Mutating a nanobody against a mycobacterial cytidylyltransferase

A tryptophan on a helix, offering its broad ring beside a β-strand, marked this site on 2-C-methyl-D-erythritol 4-phosphate cytidylyltransferase from Mycobacteriaceae. Every structure and outcome below was computed, and nothing was measured.

Target sequence: MNVTAILPLPADLDPRPEAVFTPVAGMSPLSRILEGLRPCAEVVVVTAWELMPSVRAALPDRAGEIAAGQGFSLKLVAAEPAAGRAQCVAAALAEIDRDAPVLLHDIEWPVVPPNLVDRIRDALTEGASAAWPTLPVTDSVKAVDAAGSVTATVDRAMLRSVQYPRGYAAGTLTTLLAEDTDGTFDDLALTLSAGLRPTLVEGDAEAVTVELPRDSGYLSAVLQSAQNPPGR

Starting nanobody: QLQLVESGGGLVQAGGSLRLSCTASGRTFEMGWFRQGPGKEREFVARIYVGVDSTYYADSVKGRFTISRDNAKNTLYLQMNSLKSEDTAVYYCAALSYTYDFNKSEYKSWGKGTRVTVSS

Predicted complex (target, then binder):
Amino acid sequence: MNVTAILPLPADLDPRPEAVFTPVAGMSPLSRILEGLRPCAEVVVVTAWELMPSVRAALPDRAGEIAAGQGFSLKLVAAEPAAGRAQCVAAALAEIDRDAPVLLHDIEWPVVPPNLVDRIRDALTEGASAAWPTLPVTDSVKAVDAAGSVTATVDRAMLRSVQYPRGYAAGTLTTLLAEDTDGTFDDLALTLSAGLRPTLVEGDAEAVTVELPRDSGYLSAVLQSAQNPPGR
Amino acid sequence: QLQLVESGGGLVQAGGSLRLSCTASGRTFEMGWFRQGPGKEREFVARIYVGVDSTYYADSVKGRFTISRDNAKNTLYLQMNSLKSEDTAVYYCAALSYTYDFNKSEYKSWGKGTRVTVSS
């Protein structure tokens, strides 16, 4: 099954849009994501209009040759000026058939483990309308009231941490966009409020969210661990 | 659909100067000039990335041609100095508006062209 990945770069990309182009351990976060999405048949980078020249200039003229060498196509799509996440996702979906399986990714998740994409694709191939990678929650979790006071310990055995990328049928994602009211496009909340039951797949501990450029040291450590797995 | 209208072509003596213009009907993020001489394939001349003002030139025109843009007028320029007979060609404006396919590496929007003839 040929999957299309969507990577939105909205106008309110915080804290620093230039951080996505700045190398960390020899490769920018944007380039790392594109390489990790290589199991996809197509990758669509979709960005607010004002970021488009910077994204275009940051990818080499041979970016398409590199993508073709790994068996995928690469497209760059401009959304409207000042486009937020919802508008970016909508602009990308206008280029994609409604029946096509898609992966929604996020720039704050620069590590895309080799087999994670495959597990999500397999769930979509088996008929899932939404497929989410999850890990067990290992931190202690406490409930708080409106004043911020701790009221209970939450049983983490019933909790999952949801990662990126996330799988959807393109038509499902389009329907969820129509229900978005504030432009943030909280796909997890919209999926649940639409009454959909996502298929959960096994996540990957190396797929982490980071805040760049602040977390560049942390990202370098994660990348070194992925290159030198335990027992090697 | 994005429309591109070139102007400024004409007949000029070798060593002379000419300024080409191209007005786009809508937003662009990259614009460029190409040319096709008699009996030749179309070739790249210059391009500019809109907004960051990065410019690129073919070796054959470096130092003689300057690409620039007036963002307020959505207009691309090519200042051509020290013209030579081999610069004789139809010059085409090209642009990218909303999509770029890295695998095809093709501009999607083209003007009709403006003719430049350089006489000895």
């Amino acid at each position: 099954m040929n999957v299309t990945a969507i990577l939105p770069l909205p106008a309110d990309l915080d804290p620093r849009p230039e951080a996505v182009f700045t190398p960390v351990a020899g490769m920018s976060p944007l380039s790392r994501i594109l390489e990790g999405l290589r199991p996809c048949a197509e990758v669509v980078v979709v960005t607010a209009w004002e970021l488009m020249p910077s994204v275009r200039a940051a990818l080499p003229d041979r970016a398409g040759e590199i993508a073709a060498g790994q068996g995928f196509s690469l497209k760059l799509v401009a959304a409207e000026p000042a486009a937020g996440r919802a508008q970016c996702v909508a602009a990308a979906l206008a280029e994609i058939d409604r029946d096509a399986p898609v992966l929604l990714h996020d720039i704050e998740w620069p590590v895309v483990p080799p087999n994670l994409v495959d597990r999500i694709r397999d769930a979509l191939t088996e008929g899932a309308s939404a497929a989410w990678p999850t890990l067990p929650v290992t931190d202690s979790v406490k409930a708080v009231d409106a004043a911020g006071s701790v009221t209970a310990t939450v049983d983490r055995a019933m909790l999952r941490s949801v990662q990126y990328p996330r799988g959807y049928a393109a038509g499902t994602l389009t329907t969820l966009l129509a229900e978005d009211t504030d432009g943030t496009f909280d796909d997890l909340a919209l999926t649940l409020s639409a009454g959909l039951r996502p298929t959960l797949v096994e996540g990957d501990a190396e797929a982490v969210t980071v805040e760049l450029p602040r977390d560049s040291g942390y990202l370098s450590a994660v990348l070194q661990s992925a290159q030198n797995p335990p027992g090697r | 659909q994005l429309q591109l209208v070139e102007s400024g072509g004409g007949l000029v003596q070798a060593g002379g100067s000419l300024r080409l213009s191209c007005t786009a009907s809508g937003r662009t993020f990259e614009m460029g000039w190409f040319r096709q001489g008699p009996g030749k394939e179309r070739e790249f001349v210059a391009r500019i990335y809109v907004g960051v003002d990065s410019t690129y030139y073919a070796d054959s025109v470096k130092g003689r041609f300057t690409i620039s843009r007036d963002n307020a007028k959505n207009t691309l320029y090519l200042q051509m100095n020290s013209l030579k007979s081999e610069d004789t060609a139809v010059y085409y404006c090209a642009a990218l508006s909303y999509t770029y396919d890295f695998n095809k590496s093709e501009y999607k929007s083209w003007g009709k062209g403006t003719r430049v003839t350089v006489s000895s």

Numbering ran sequentially along each chain, without an antibody scheme. Initially, binder R27, F29 and Y98 surrounded that tryptophan, target W49, while binder E30, Y49 and Y100 met target R56. The binder's CDR3 loop followed the strand, with Y98, Y100 and F102 making backbone hydrogen bonds to target A78, L76 and L74, respectively.

1. E30Y with Y98I ranked lower than the start. Binder E30 had formed a salt bridge with target R56, and Y98 had rested against target W49 and A78. The variant could not be placed reliably, and either mutation might have been responsible.

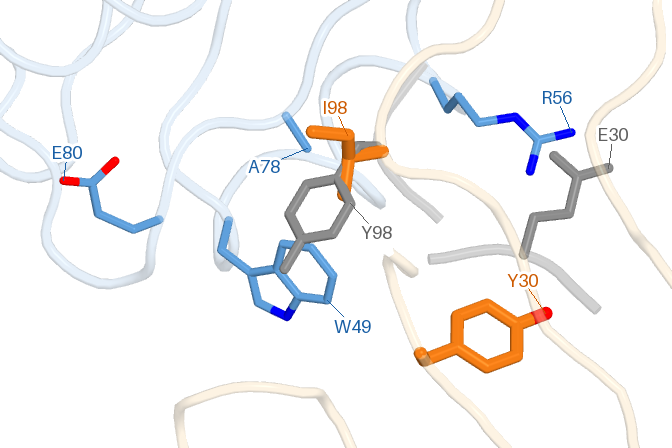
E30Y and Y98I near target W49, R56 and A78, with old side chains gray, new ones orange and target residues blue. The close-ups each come from a single predicted structure, whose polar contacts are dashed; the text goes by what most predictions agree on, which may be fewer bonds.

2. F102Y ranked higher and became the running best. The ring kept its contacts with target L59, A63, L74 and L76, added D61 and G64, and gained a hydrogen bond to the L59 backbone. The new hydroxyl probably supplied the benefit, outweighing a lost contact between binder D101 and target K75.

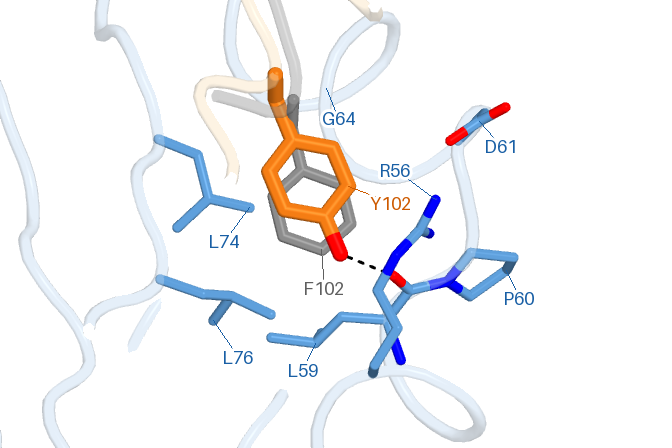
F102Y among target L59, D61, G64, L74 and L76.

3. Y98V was a far poorer predicted binder. The tyrosine had lain against target W49 and bonded to the A78 backbone, whereas valine yielded no dependable model. A short side chain branched near the backbone may have fitted this position badly.

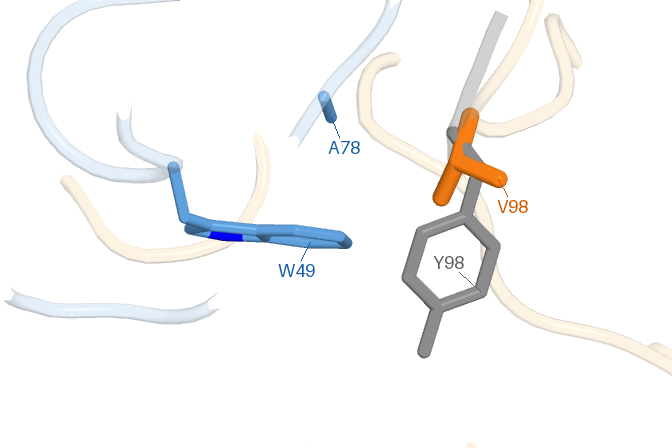
Y98V beside target W49 and A78.

4. Y49F was predicted to be tolerated, ranking about level, and was not carried forward. The binder's ring still met target R56 and A57, though no longer P53, suggesting that its hydroxyl contributed little.

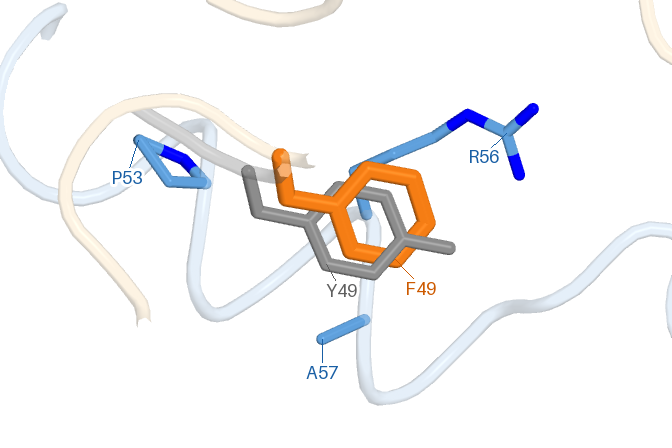
Y49F beside target P53, R56 and A57.

5. T99V with Y100V ranked lower. Binder V99 kept target V77 and reached E95. V100 retained the backbone bond to target L76 but gave up the tyrosine's packing on R56 and hydrogen bond to D61, while binder R27 left target W49 and P81. These losses plausibly outweighed the gains, which included a hydrogen bond from binder Y49 to target R56.

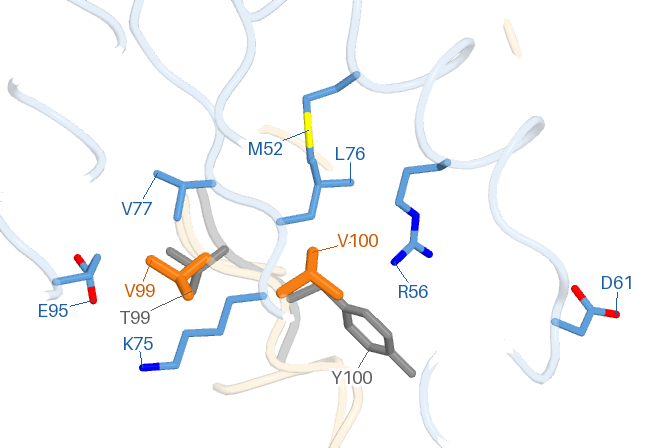
T99V and Y100V with target R56, D61, L76, V77 and E95.

6. Y49W with Y98V was predicted to be highly damaging. Binder Y49 had covered target P53, R56 and A57, and Y98 had touched the target's tryptophan; their replacements could not be positioned with confidence. Y98V alone had already caused a large drop, so little could be concluded about Y49W.

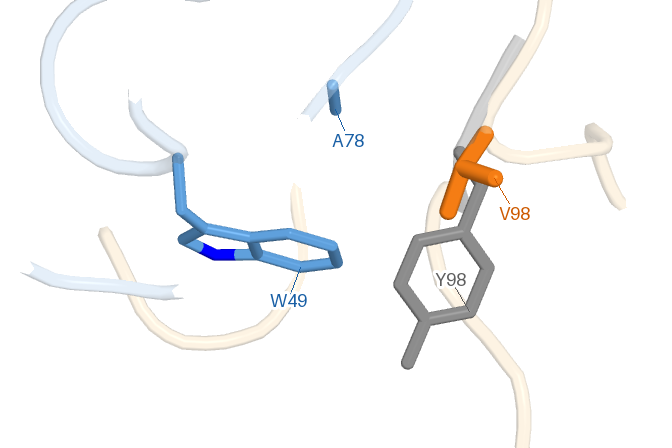
Y98V near target W49 and A78.

7. S97M with Y102F ranked far lower and gave no trustworthy complex. Binder S97 had only grazed target W49, so methionine may have lacked room, while Y102F removed the hydroxyl near the backbone of target L59. Their separate effects remained unknown.

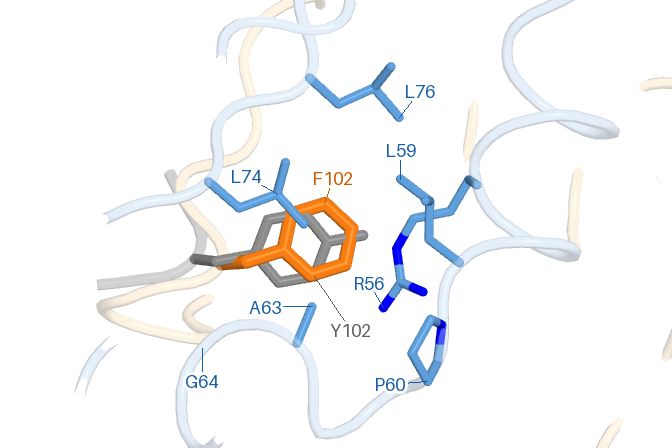
Y102F among target L59, G64, L74 and L76.

8. V52I with K108D made a better predicted binder, and both were kept. Binder I52 touched target P53 as valine had, and position 108 had no stable target contact before or after. Binder Y98 traded target W49 for packing and a hydrogen bond with E95. Extra hydrophobic bulk or the altered charge might have helped, but the contacts did not settle which.

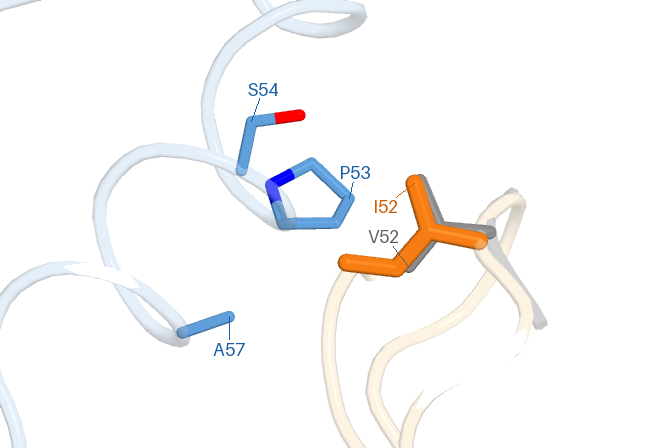
V52I beside target P53, S54 and A57.

9. Y98K with N103D was predicted to be advantageous, and the pair joined the running best. Binder K98 preserved the backbone bond to target A78 without the tyrosine's E95 contacts. D103 stayed against target S73 but lost hydrogen bonds to the F72 and L74 backbones, and binder Y102 lost its bond to target R56 and contact with A63. These losses did not explain the gain, although a ring was evidently dispensable at position 98.

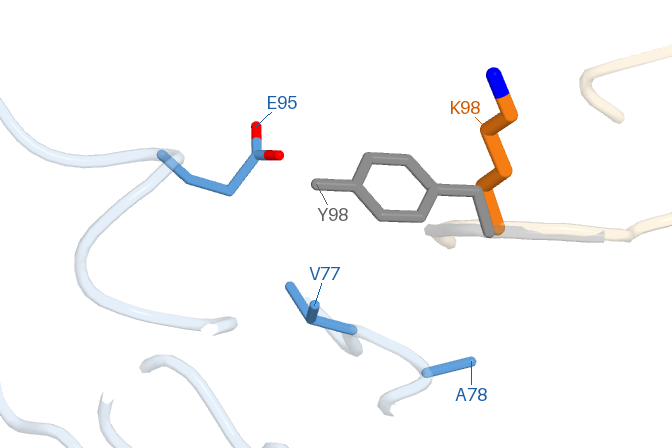
Y98K near target V77, A78 and E95.

10. Y49I ranked higher and was carried forward. Binder I49 retained target R56 and A57 and added P53, while binder Y100 settled against target D61 and D101 against target K75. Since phenylalanine had made little difference, a compact aliphatic group seemed to fit this helix better than a ring.

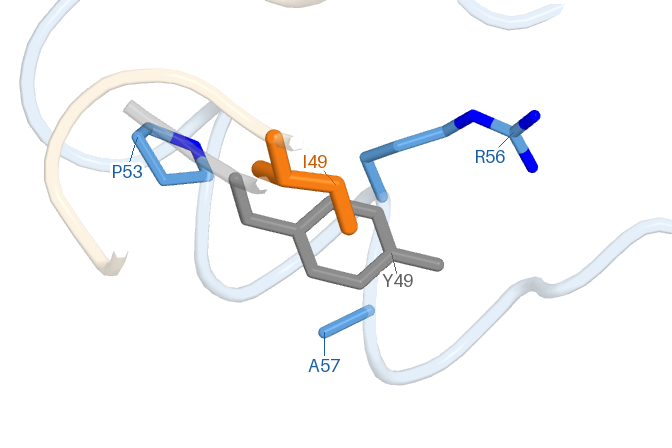
Y49I beside target P53, R56 and A57.

11. R27I with Y100N produced a far poorer predicted binder, with no reliable placement. Binder R27 had leaned on target W49 and P81, and Y100 had spanned target R56 and D61. Both replacements were shorter and may have failed to reach those partners.

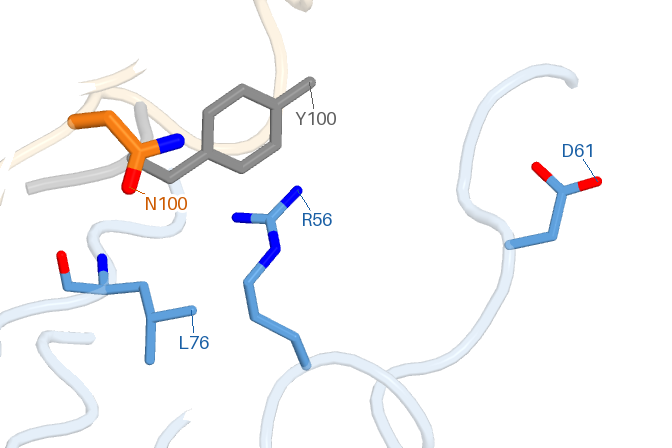
Y100N with target R56, D61 and L76.

12. R27I with Y102D ranked far lower, again leaving the arrangement uncertain. Besides shortening the binder side chain at target W49, the pair removed a ring lodged among target L59, D61, G64, L74 and K75. Aspartate would probably be unfavorable beside leucines and another acid, but neither mutation was tried alone.

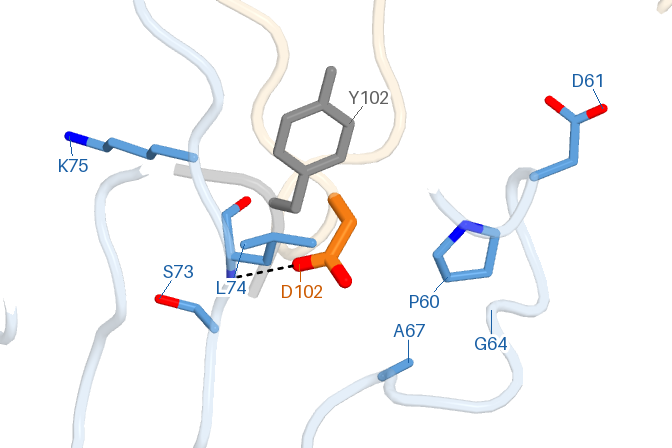
Y102D near target D61, G64, L74 and K75.

13. F29H was predicted to be severely damaging. Histidine still touched target W49 and M52, but binder I49 lost target R56 and A57, and Y100 no longer packed against target D61. This single mutation suggested that a polar ring was a poor match for the hydrophobic patch, even with the same neighbors.

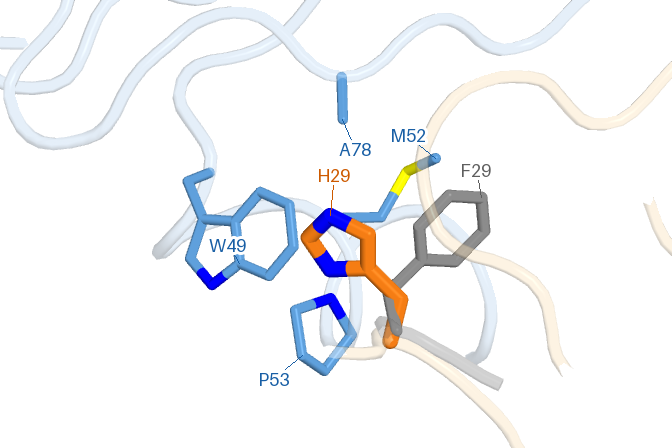
F29H beside target W49, M52 and P53.

14. F29I with R47H ranked far lower. Binder I29 kept target W49 and M52, while H47 only brushed target R56, easing a close approach of positive charges. The contacts offered no clear cause, though isoleucine may have covered the patch less well than a flat ring.

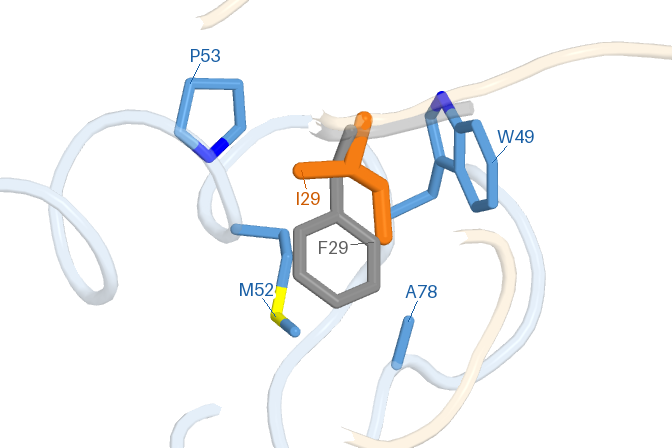
F29I near target W49, M52 and A78.

15. F29A with I52Y was a much poorer predicted binder. Binder A29 still met target W49 and M52, Y52 extended from target P53 to S54, and binder L96 reached target M52. Meanwhile, binder Y100 and D101 lost their packing on target D61 and K75. Alanine plausibly left the patch underfilled, though the bulkier Y52 could also have contributed.

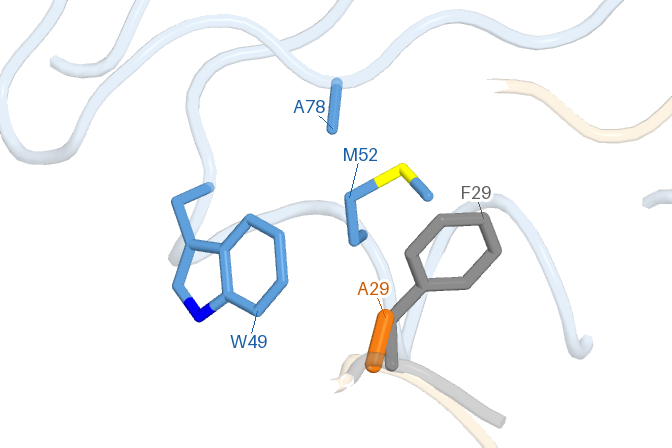
F29A with target W49, M52 and A78.

16. Y100G with Y102F ranked far lower, and no credible complex emerged. The binder's tyrosines had hydrogen-bonded to target D61 and the L59 backbone, respectively. Removing those anchors, along with the flexibility glycine brings, may have loosened the loop from the target's strand.

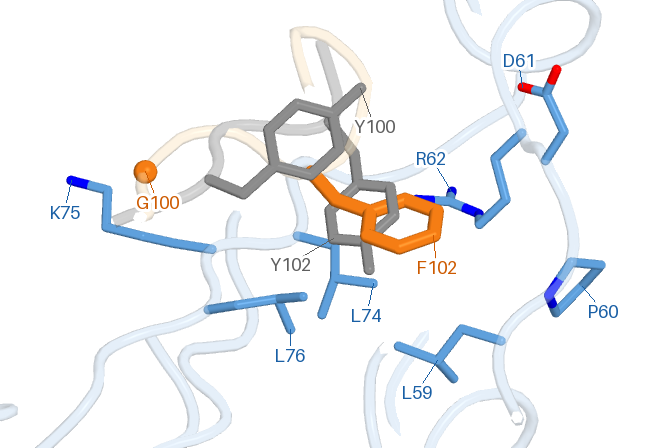
Y100G and Y102F among target L59, D61, L74 and L76.

The overall best was the design from step 10, carrying Y49I, V52I, Y98K, F102Y, N103D and K108D. It ranked far higher than the start, and its interface was predicted with confidence.

Final nanobody: QLQLVESGGGLVQAGGSLRLSCTASGRTFEMGWFRQGPGKEREFVARIIVGIDSTYYADSVKGRFTISRDNAKNTLYLQMNSLKSEDTAVYYCAALSKTYDYDKSEYDSWGKGTRVTVSS

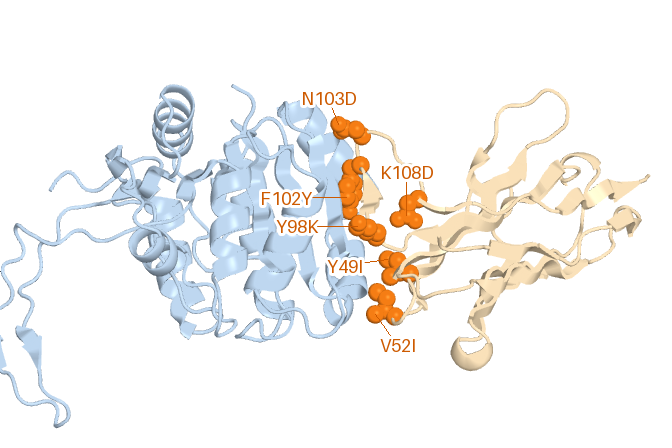
The final complex, with the target pale blue, the binder pale orange and side chains that differ from the start as orange spheres.

For this target, the predictions favored a binder that paired its backbone with the strand at A78, L76 and L74 through positions 98, 100 and 102. Tyrosine suited binder position 100, where it reached target R56 and D61, and position 102, where it bonded to the backbone of target L59. Position 98 accepted a long side chain, and its lysine formed a salt bridge with target E95 in the final model.

Along the helix, the predictions favored phenylalanine at binder position 29 against target W49 and M52, and isoleucine at 49, and possibly 52, against target P53. The best design also kept binder R27 on target W49 and P81, and binder E30 paired with target R56, although neither was varied alone. The clearest choices to avoid were histidine at 29 and valine at 98. Paired mutations also cautioned against shrinking binder residues 27, 29 or 100, or placing an acid at 102.